# Designing a minibinder for a Pvc16 N-terminal domain-containing protein

The target is a bacterial Pvc16 N-terminal domain-containing protein.

Target sequence: MYQSVLATSKTLQHYLETQIVADPFLGGSGPGAGPFTARGMKVSLRTPKEMETLEEGLSLWLYRVVVDDQSLNDPPRWISATQMQDRPLPLRLHYLVTPLTSRDNDGDPETEQYLLGKVLQLFHSKPCFRGADLREQLTGTDTQLTVRLETMGLEEITRVWDALEGSYQLSVSYEVSTVHIDSGLQPVAGRRVKVALPEYGVIARDEAGSAA

Starting binder sequence: GGPRGRRLSARERRREQRERQRAIIKVALKEMLAVLRRAEREGTLSEAEIQDYEAQLELQLNLMAGALNLAEFEAARREAYRILRRFERAIDS

Co-folded model of the target and the binder:
């Protein structure tokens, strides 16, 4: 389902925010609360640039979506004598996580490093999300999300921060796999011949026969 | 009216310093990438040697970005350019 992309982001956002608030050093409640709670920090889906004037905490920015080309080469499957089903589109999502404390205090690099270290700890401790971990439209599905820390080379760092139209800030990158997007098309009758290549999404969409 | 408070002046100074440091990092990153691309094109160094230089540069990039004060920033900046010059010499050997 197309909602899976945002639901993945919300799943990660919920995990990070819940766990940081529960951290006795960064979070908590009341007068002795750590900086995340005391300063009203959030895990935001905004870009680092957008967040600078709006919020403090962590930017969890989906900056790249990659398709798994192996599944694009597979032909559609027959599920009955007269029906054919498209394969789901498998995606890997790339998130840049950037700590930001500049809105109210003009930068607090110590707190930023504590936040970054906590993110690293949290995803190391829980690299897989399934069942009750899932949020939004992923709830109740058999989806499994695997979160992997990435190494970004200097070329990739440059491309990402140029796209933000900003300067490099200390950040970490994570890949989340596998997010599936189902075809918006219903199973259709016998439509495996028109194009020699299995460009299934386009062809199947043009020939969906059900009243949708 | 009223005096501008020390907090406002310190806030403006920190913002300007942060912006200057970010501009310096942007230039350094561009230079690091240029040398890395030249190393890959020239072929005079092994893949392992190139990766080692890249790792050294990445460390200094992150030390600049995470520096807690100007002295730490300037130390990482100096080391980054020392590594860059050494990398360039190695490519040319």
């Amino acid at each position: 389902m197309y909602q899976s992309v945002l639901a993945t982001s919300k799943t990660l956002q919920h995990y990070l925010e819940t766990q940081i608030v529960a951290d006795p050093f960064l979070g908590g409640s009341g007068p002795g609360a750590g900086p995340f709670t005391a300063r009203g920090m959030k895990v935001s889906l905004r870009t680092p640039k957008e967040m600078e004037t709006l919020e403090e905490g962590l930017s969890l920015w989906l900056y790249r979506v990659v398709v798994d080309d192996q599944s694009l080469n597979d032909p559609p499957r027959w599920i009955s004598a007269t029906q054919m089903q498209d394969r789901p589109l498998p995606l890997r999502l790339h998130y840049l996580v950037t700590p930001l404390t500049s809105r109210d205090n003009d930068g607090d690099p110590e707190t930023e490093q504590y936040l970054l270290g906590k993110v690293l700890q949290l995803f190391h401790s829980k690299p897989c999300f399934r069942g009750a971990d899932l949020r939004e439209q992923l709830t109740g599905t058999d989806t499994q999300l695997t979160v992997r820390l990435e190494t970004m080379g200097l070329e990739e760092i440059t491309r990402v921060w140029d796209a933000l139209e900003g300067s490099y800030q200390l950040s970490v990158s994570y890949e989340v796999s596998t997010v599936h997007i189902d075809s918006g098309l219903q199973p259709v009758a016998g439509r495996r011949v028109k194009v020699a290549l299995p460009e299934y999404g386009v062809i199947a969409r043009d020939e969906a026969g059900s009243a949708a | 009216g009223g005096p501008r408070g020390r907090r406002l002046s310190a806030r403006e100074r920190r913002r300007e310093q942060r912006e200057r440091q970010r501009a310096i990092i942007k230039v350094a990153l561009k230079e690091m990438l240029a040398v890395l691309r030249r190393a890959e094109r020239e072929g005079t160094l092994s893949e392992a040697e190139i990766q080692d230089y890249e790792a050294q540069l990445e460390l200094q990039l992150n030390l600049m970005a995470g520096a807690l004060n100007l002295a730490e920033f300037e130390a990482a900046r100096r080391e980054a350019y020392r590594i860059l010059r050494r990398f360039e010499r190695a490519i040319d050997s």

Every structure here comes from a model, and every effect on binding is computed from those structures rather than measured.

## Helices 1 and 2, from target Q113 to L154

What happens with a swap of G to H at position 66, where the binder's second helix ends and its backbone hydrogen bonds to target Q113? The variant ranks far below the starting design, which remains the baseline, the best design so far. The model cannot place this binder reliably, so no contacts explain the drop. The site may need glycine's small size or unusual backbone freedom.

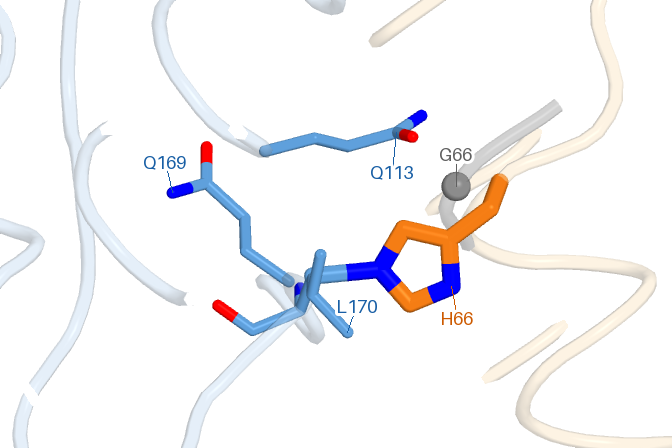
G to H at position 66 near target Q113, Q169 and L170, with the old side chain gray, the new one orange and target residues blue. The close-ups each come from a single predicted structure, whose polar contacts are dashed; the text goes by what most predictions agree on, which may be fewer bonds.

In helix 1, binder L33 rests against target E155 and T158. How does L to V at position 33 fare? Computed binding goes up, and the swap joins the baseline. Valine keeps the contact with E155 and meets target L154 in place of T158, suggesting that a shorter nonpolar side chain fits this helix surface better.

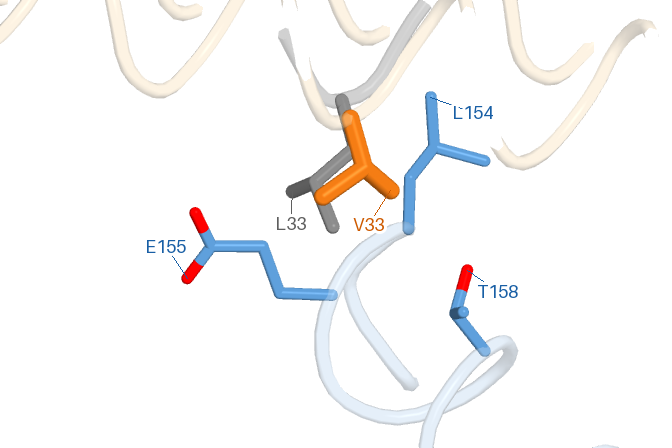
L to V at position 33, beside target L154, E155 and T158.

What about E to L at position 58, where a helix 2 glutamate lies against target L154? The modelled interaction gets much stronger, and this becomes the baseline. The new leucine also touches L154, while binder L61 now reaches target I157. Burying a charge against a hydrophobic side chain is costly, and leucine probably removes that cost.

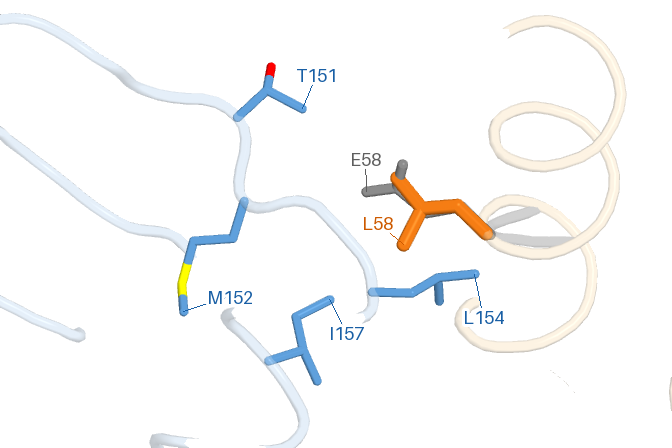
E to L at position 58, with target T151, M152, L154 and I157.

## Helix 2 against target Y168 and L170

Binder A65 sits against target Y168 and L170. What does A to Y at position 65 do? It is predicted to destabilize the complex severely and is dropped. No dependable bound arrangement emerges, though a reasonable guess is that a space suited to a methyl group cannot hold an aromatic ring.

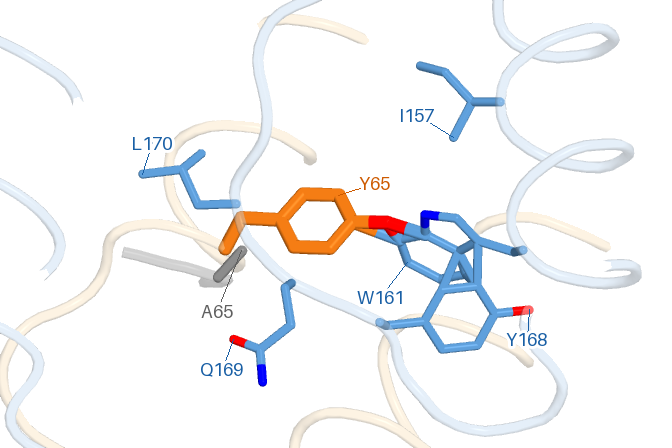
A to Y at position 65, among target I157, W161, Y168, Q169 and L170.

One turn back, binder N62 hydrogen bonds to target Y168 and touches L170. Where does N to F at position 62 land? It ranks lower, so the baseline stands. Phenylalanine contacts both target residues without the hydrogen bond, and binder L29 parts from target L154. The bulky, rigid ring may fit less comfortably here than a polar amide.

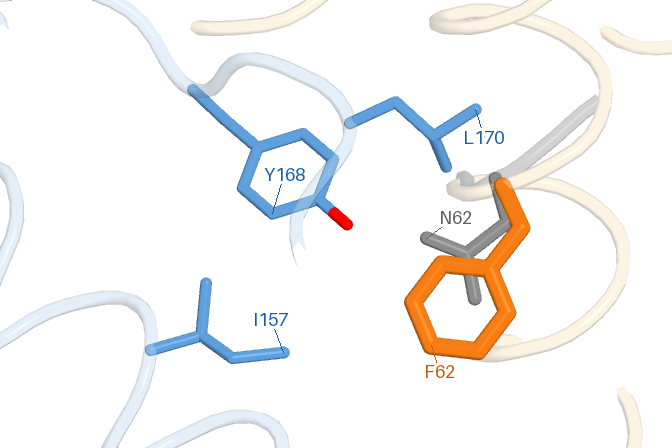
N to F at position 62, near target I157, Y168 and L170.

How does the complex respond to L to D at position 61, a leucine nestled against target I157 and Y168? Computed binding falls sharply, and leucine stays. Aspartate touches and hydrogen bonds to Y168 but loses I157. Binder L29 also leaves target L154 and T158, and binder N62 loses its bond to Y168. New contacts from binder R11, R22 and K26 apparently cannot offset placing a charge in a hydrophobic patch.

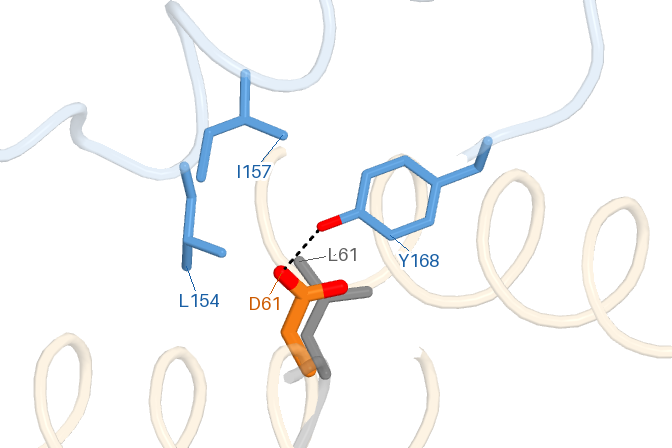
L to D at position 61, with target L154, I157 and Y168.

## Around target L154 and E155

Binder E40, in helix 1, holds its negative charge close to that of target E155. What follows from E to R at position 40? The ranking hardly moves, and the swap is not kept. Arginine removes the repulsion but only grazes E155, while binder L29 loses target L154 and T158, so gain and loss may cancel.

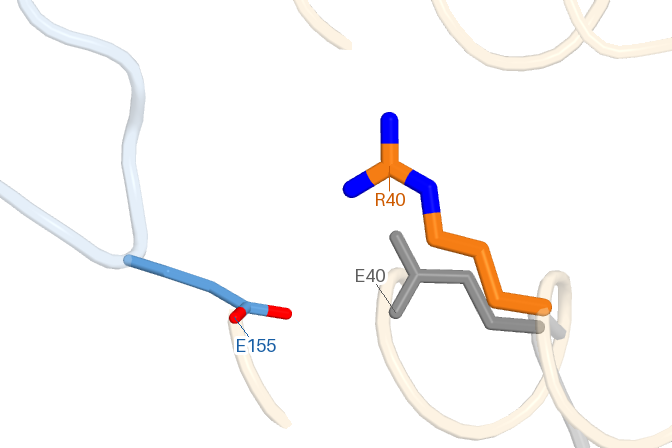
E to R at position 40, beside target E155.

This round pairs L to V at position 36 with E to V at position 54. Binder L36 touches target E155, while binder E54 lies against target L154 and hydrogen bonds to its backbone. What do the swaps do together? The variant is predicted to bind far more weakly, and neither is retained. V36 merely brushes L154, V54 touches it without the hydrogen bond, and binder L61 loses target I157. This round alone cannot divide the blame.

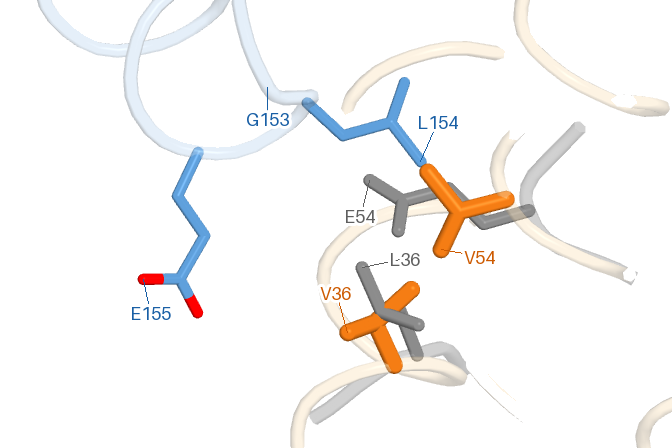
L to V at position 36 and E to V at position 54, near target G153, L154 and E155.

What if E to K at position 40, the glutamate near target E155, comes with N to Q at position 62, the asparagine that bonds to target Y168 and touches L170? The pair is predicted to stabilize the complex, and both enter the baseline. K40 forms a salt bridge with E155, and Q62 keeps L170 but gives up the Y168 bond. Binder R11 loses its salt bridge to target D106, and binder L29 its contact with target L154. Turning repulsion into attraction is a plausible reason for the gain, but neither swap is tested alone.

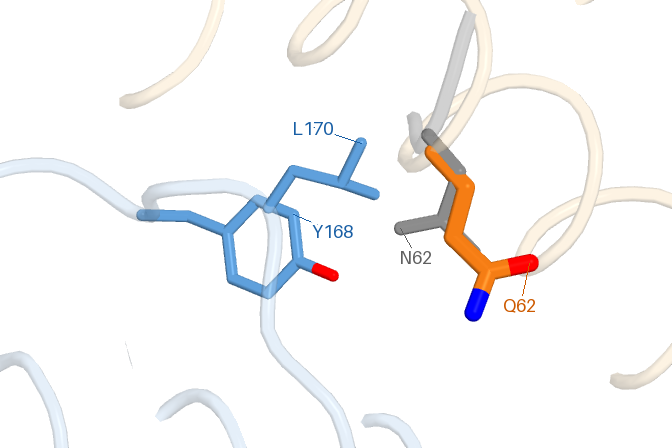
N to Q at position 62, with target Y168 and L170.

Binder R37 also forms a salt bridge with target E155. Does R to Q at position 37 change the ranking? It stays about level, and the baseline keeps arginine. Glutamine hydrogen bonds to E155, and binder L29 regains target L154. A neutral polar partner seems sufficient here, at least with binder K40 nearby.

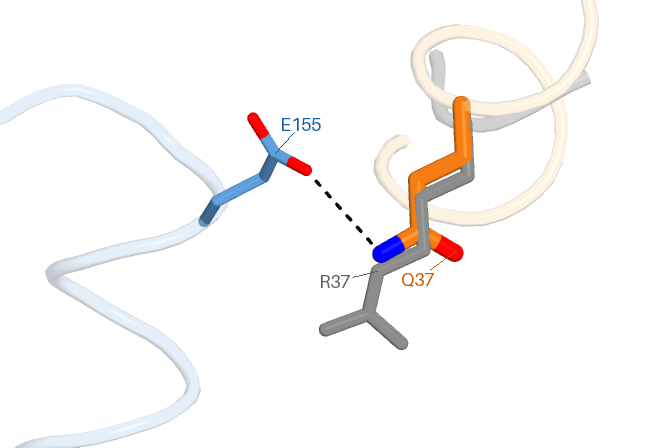
R to Q at position 37, beside target E155.

## Helix 3 and the loop before it

What comes of reversing a charge with R to D at position 85, a helix 3 residue with no lasting target contact? Computed binding is essentially unchanged, and so is the baseline. Aspartate also stays clear of the target, probably too far away for its charge to matter.

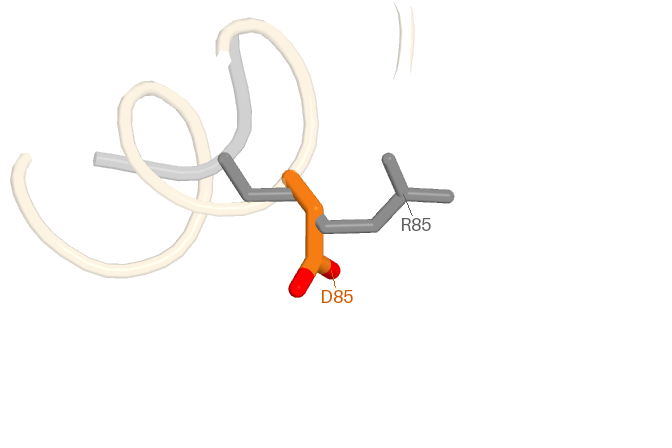
R to D at position 85, with no target residue close enough to draw.

In the binder's loop, A67 lightly brushes target P109. How does A to V at position 67 turn out? The modelled interaction gets weaker, so alanine stays. Valine finds no consistent partner, and binder R22 loses its backbone hydrogen bond with target S167. The branched side chain might shift the loop and the binder's seating, but the contacts do not establish how.

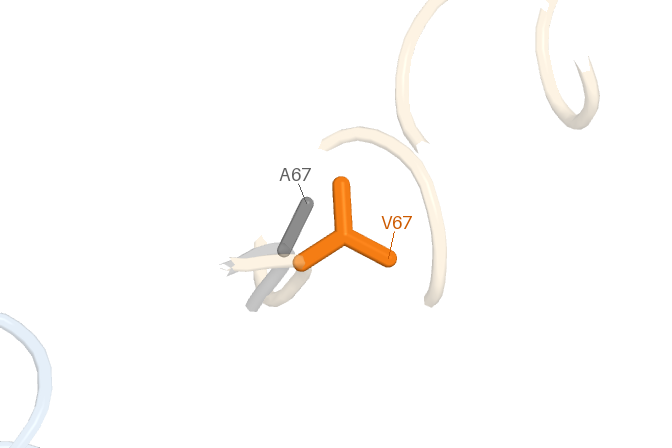
A to V at position 67, with no target residue near enough to show.

## Contacts with target D106 and the L154 backbone

Early in helix 1, binder R11 leans on target D106. What is the effect of R to L at position 11? The variant ranks alongside the baseline and is not adopted. Leucine makes no persistent target contact, while binder L29 again meets target L154. The arginine, already without its salt bridge, appears to contribute little.

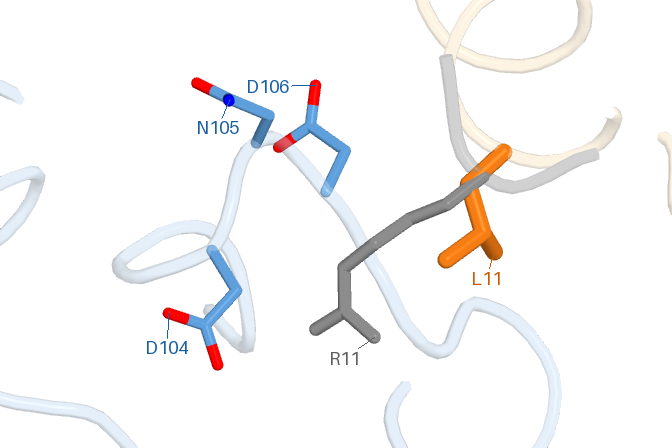
R to L at position 11, near target D104, N105 and D106.

What does E to V at position 54 do by itself, replacing the glutamate that touches target L154 and bonds to its backbone? Computed binding goes down steeply, and glutamate stays. Valine still touches L154, but its side chain cannot hydrogen bond. L154 lies at the start of a target helix, where exposed backbone NH groups welcome a carboxylate, so that lost bond is a likely cause. This swap could account for much of the earlier paired loss, leaving the effect of binder V36 unknown.

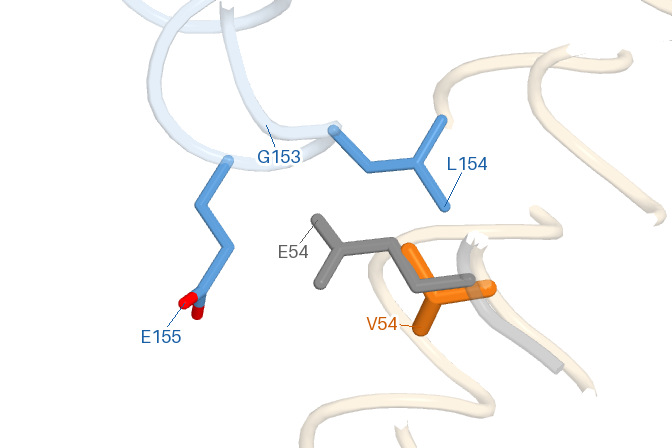
E to V at position 54, with target G153, L154 and E155.

Binder R14 lies against target D106 and forms a salt bridge with it. How does R to N at position 14 compare? The modelled interaction is about as strong as before, and the baseline holds. Asparagine only skims D106. The salt bridge may be worth little because water competes for charges at the edge of an interface.

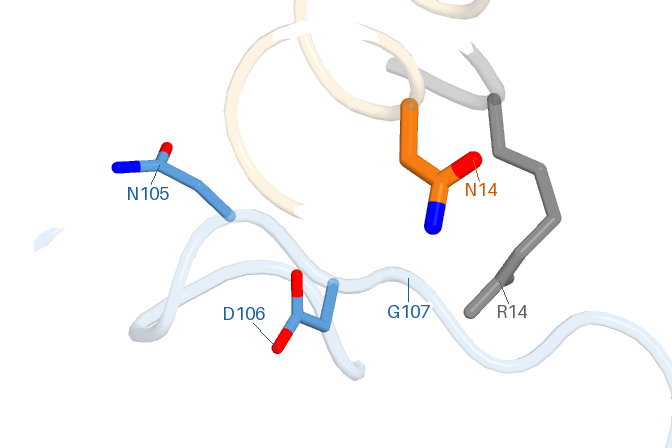
R to N at position 14, near target N105, D106 and G107.

What about E to A at position 54, again replacing the side chain that rests on target L154 and bonds to its backbone? The design is predicted to bind more weakly, though the loss is smaller than with valine, and it is set aside. Alanine scarcely reaches L154, and binder V33 loses target E155. Both replacements lack the hydrogen bond, and valine may pay extra because its branched shape suits a helix less well.

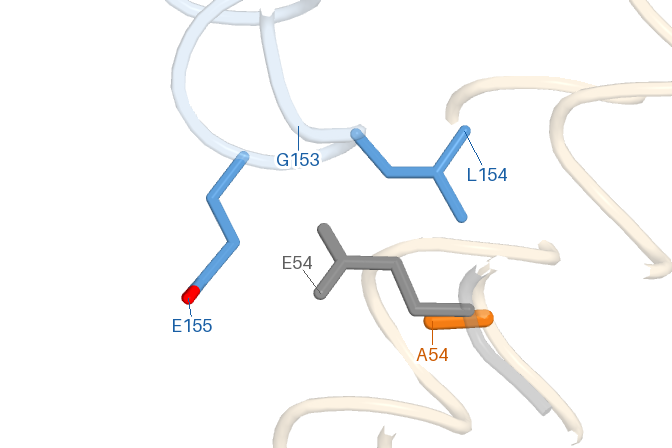
E to A at position 54, beside target G153, L154 and E155.

## The whole interface

The best design ranks far higher than the start. It carries L to V at position 33, E to K at position 40, E to L at position 58 and N to Q at position 62, and its interface is modelled with confidence.

Final binder sequence: GGPRGRRLSARERRREQRERQRAIIKVALKEMVAVLRRAKREGTLSEAEIQDYEAQLLLQLQLMAGALNLAEFEAARREAYRILRRFERAIDS

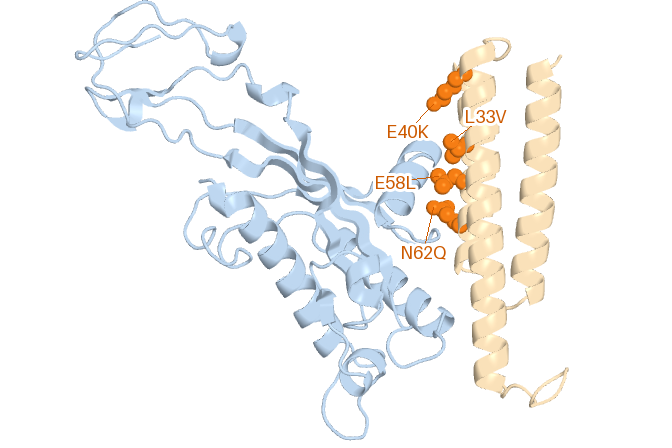
The final complex, with the target pale blue, the binder pale orange and side chains that differ from the start as orange spheres.

The predictions favor a hydrophobic binder face over target L154, I157 and Y168, with leucines at binder positions 58 and 61 and the shorter valine at 33. Binder I25, L29, M32 and L57 extend that face, though they are never varied. Beside it, glutamate is favored at binder position 54, probably for its hydrogen bond to the target backbone. Binder K40, facing target E155, and Q62, against target L170, are favored as a pair. Binder positions 11, 14, 37 and 85 each tolerate the swap tried.

The predictions argue against negative charge at binder positions 58 and 61, small nonpolar replacements at 54 and phenylalanine at 62. Where helix 2 ends near target Y168, L170 and Q113, they favor keeping the binder small, with A65, G66 and A67, and avoiding rings or branched side chains.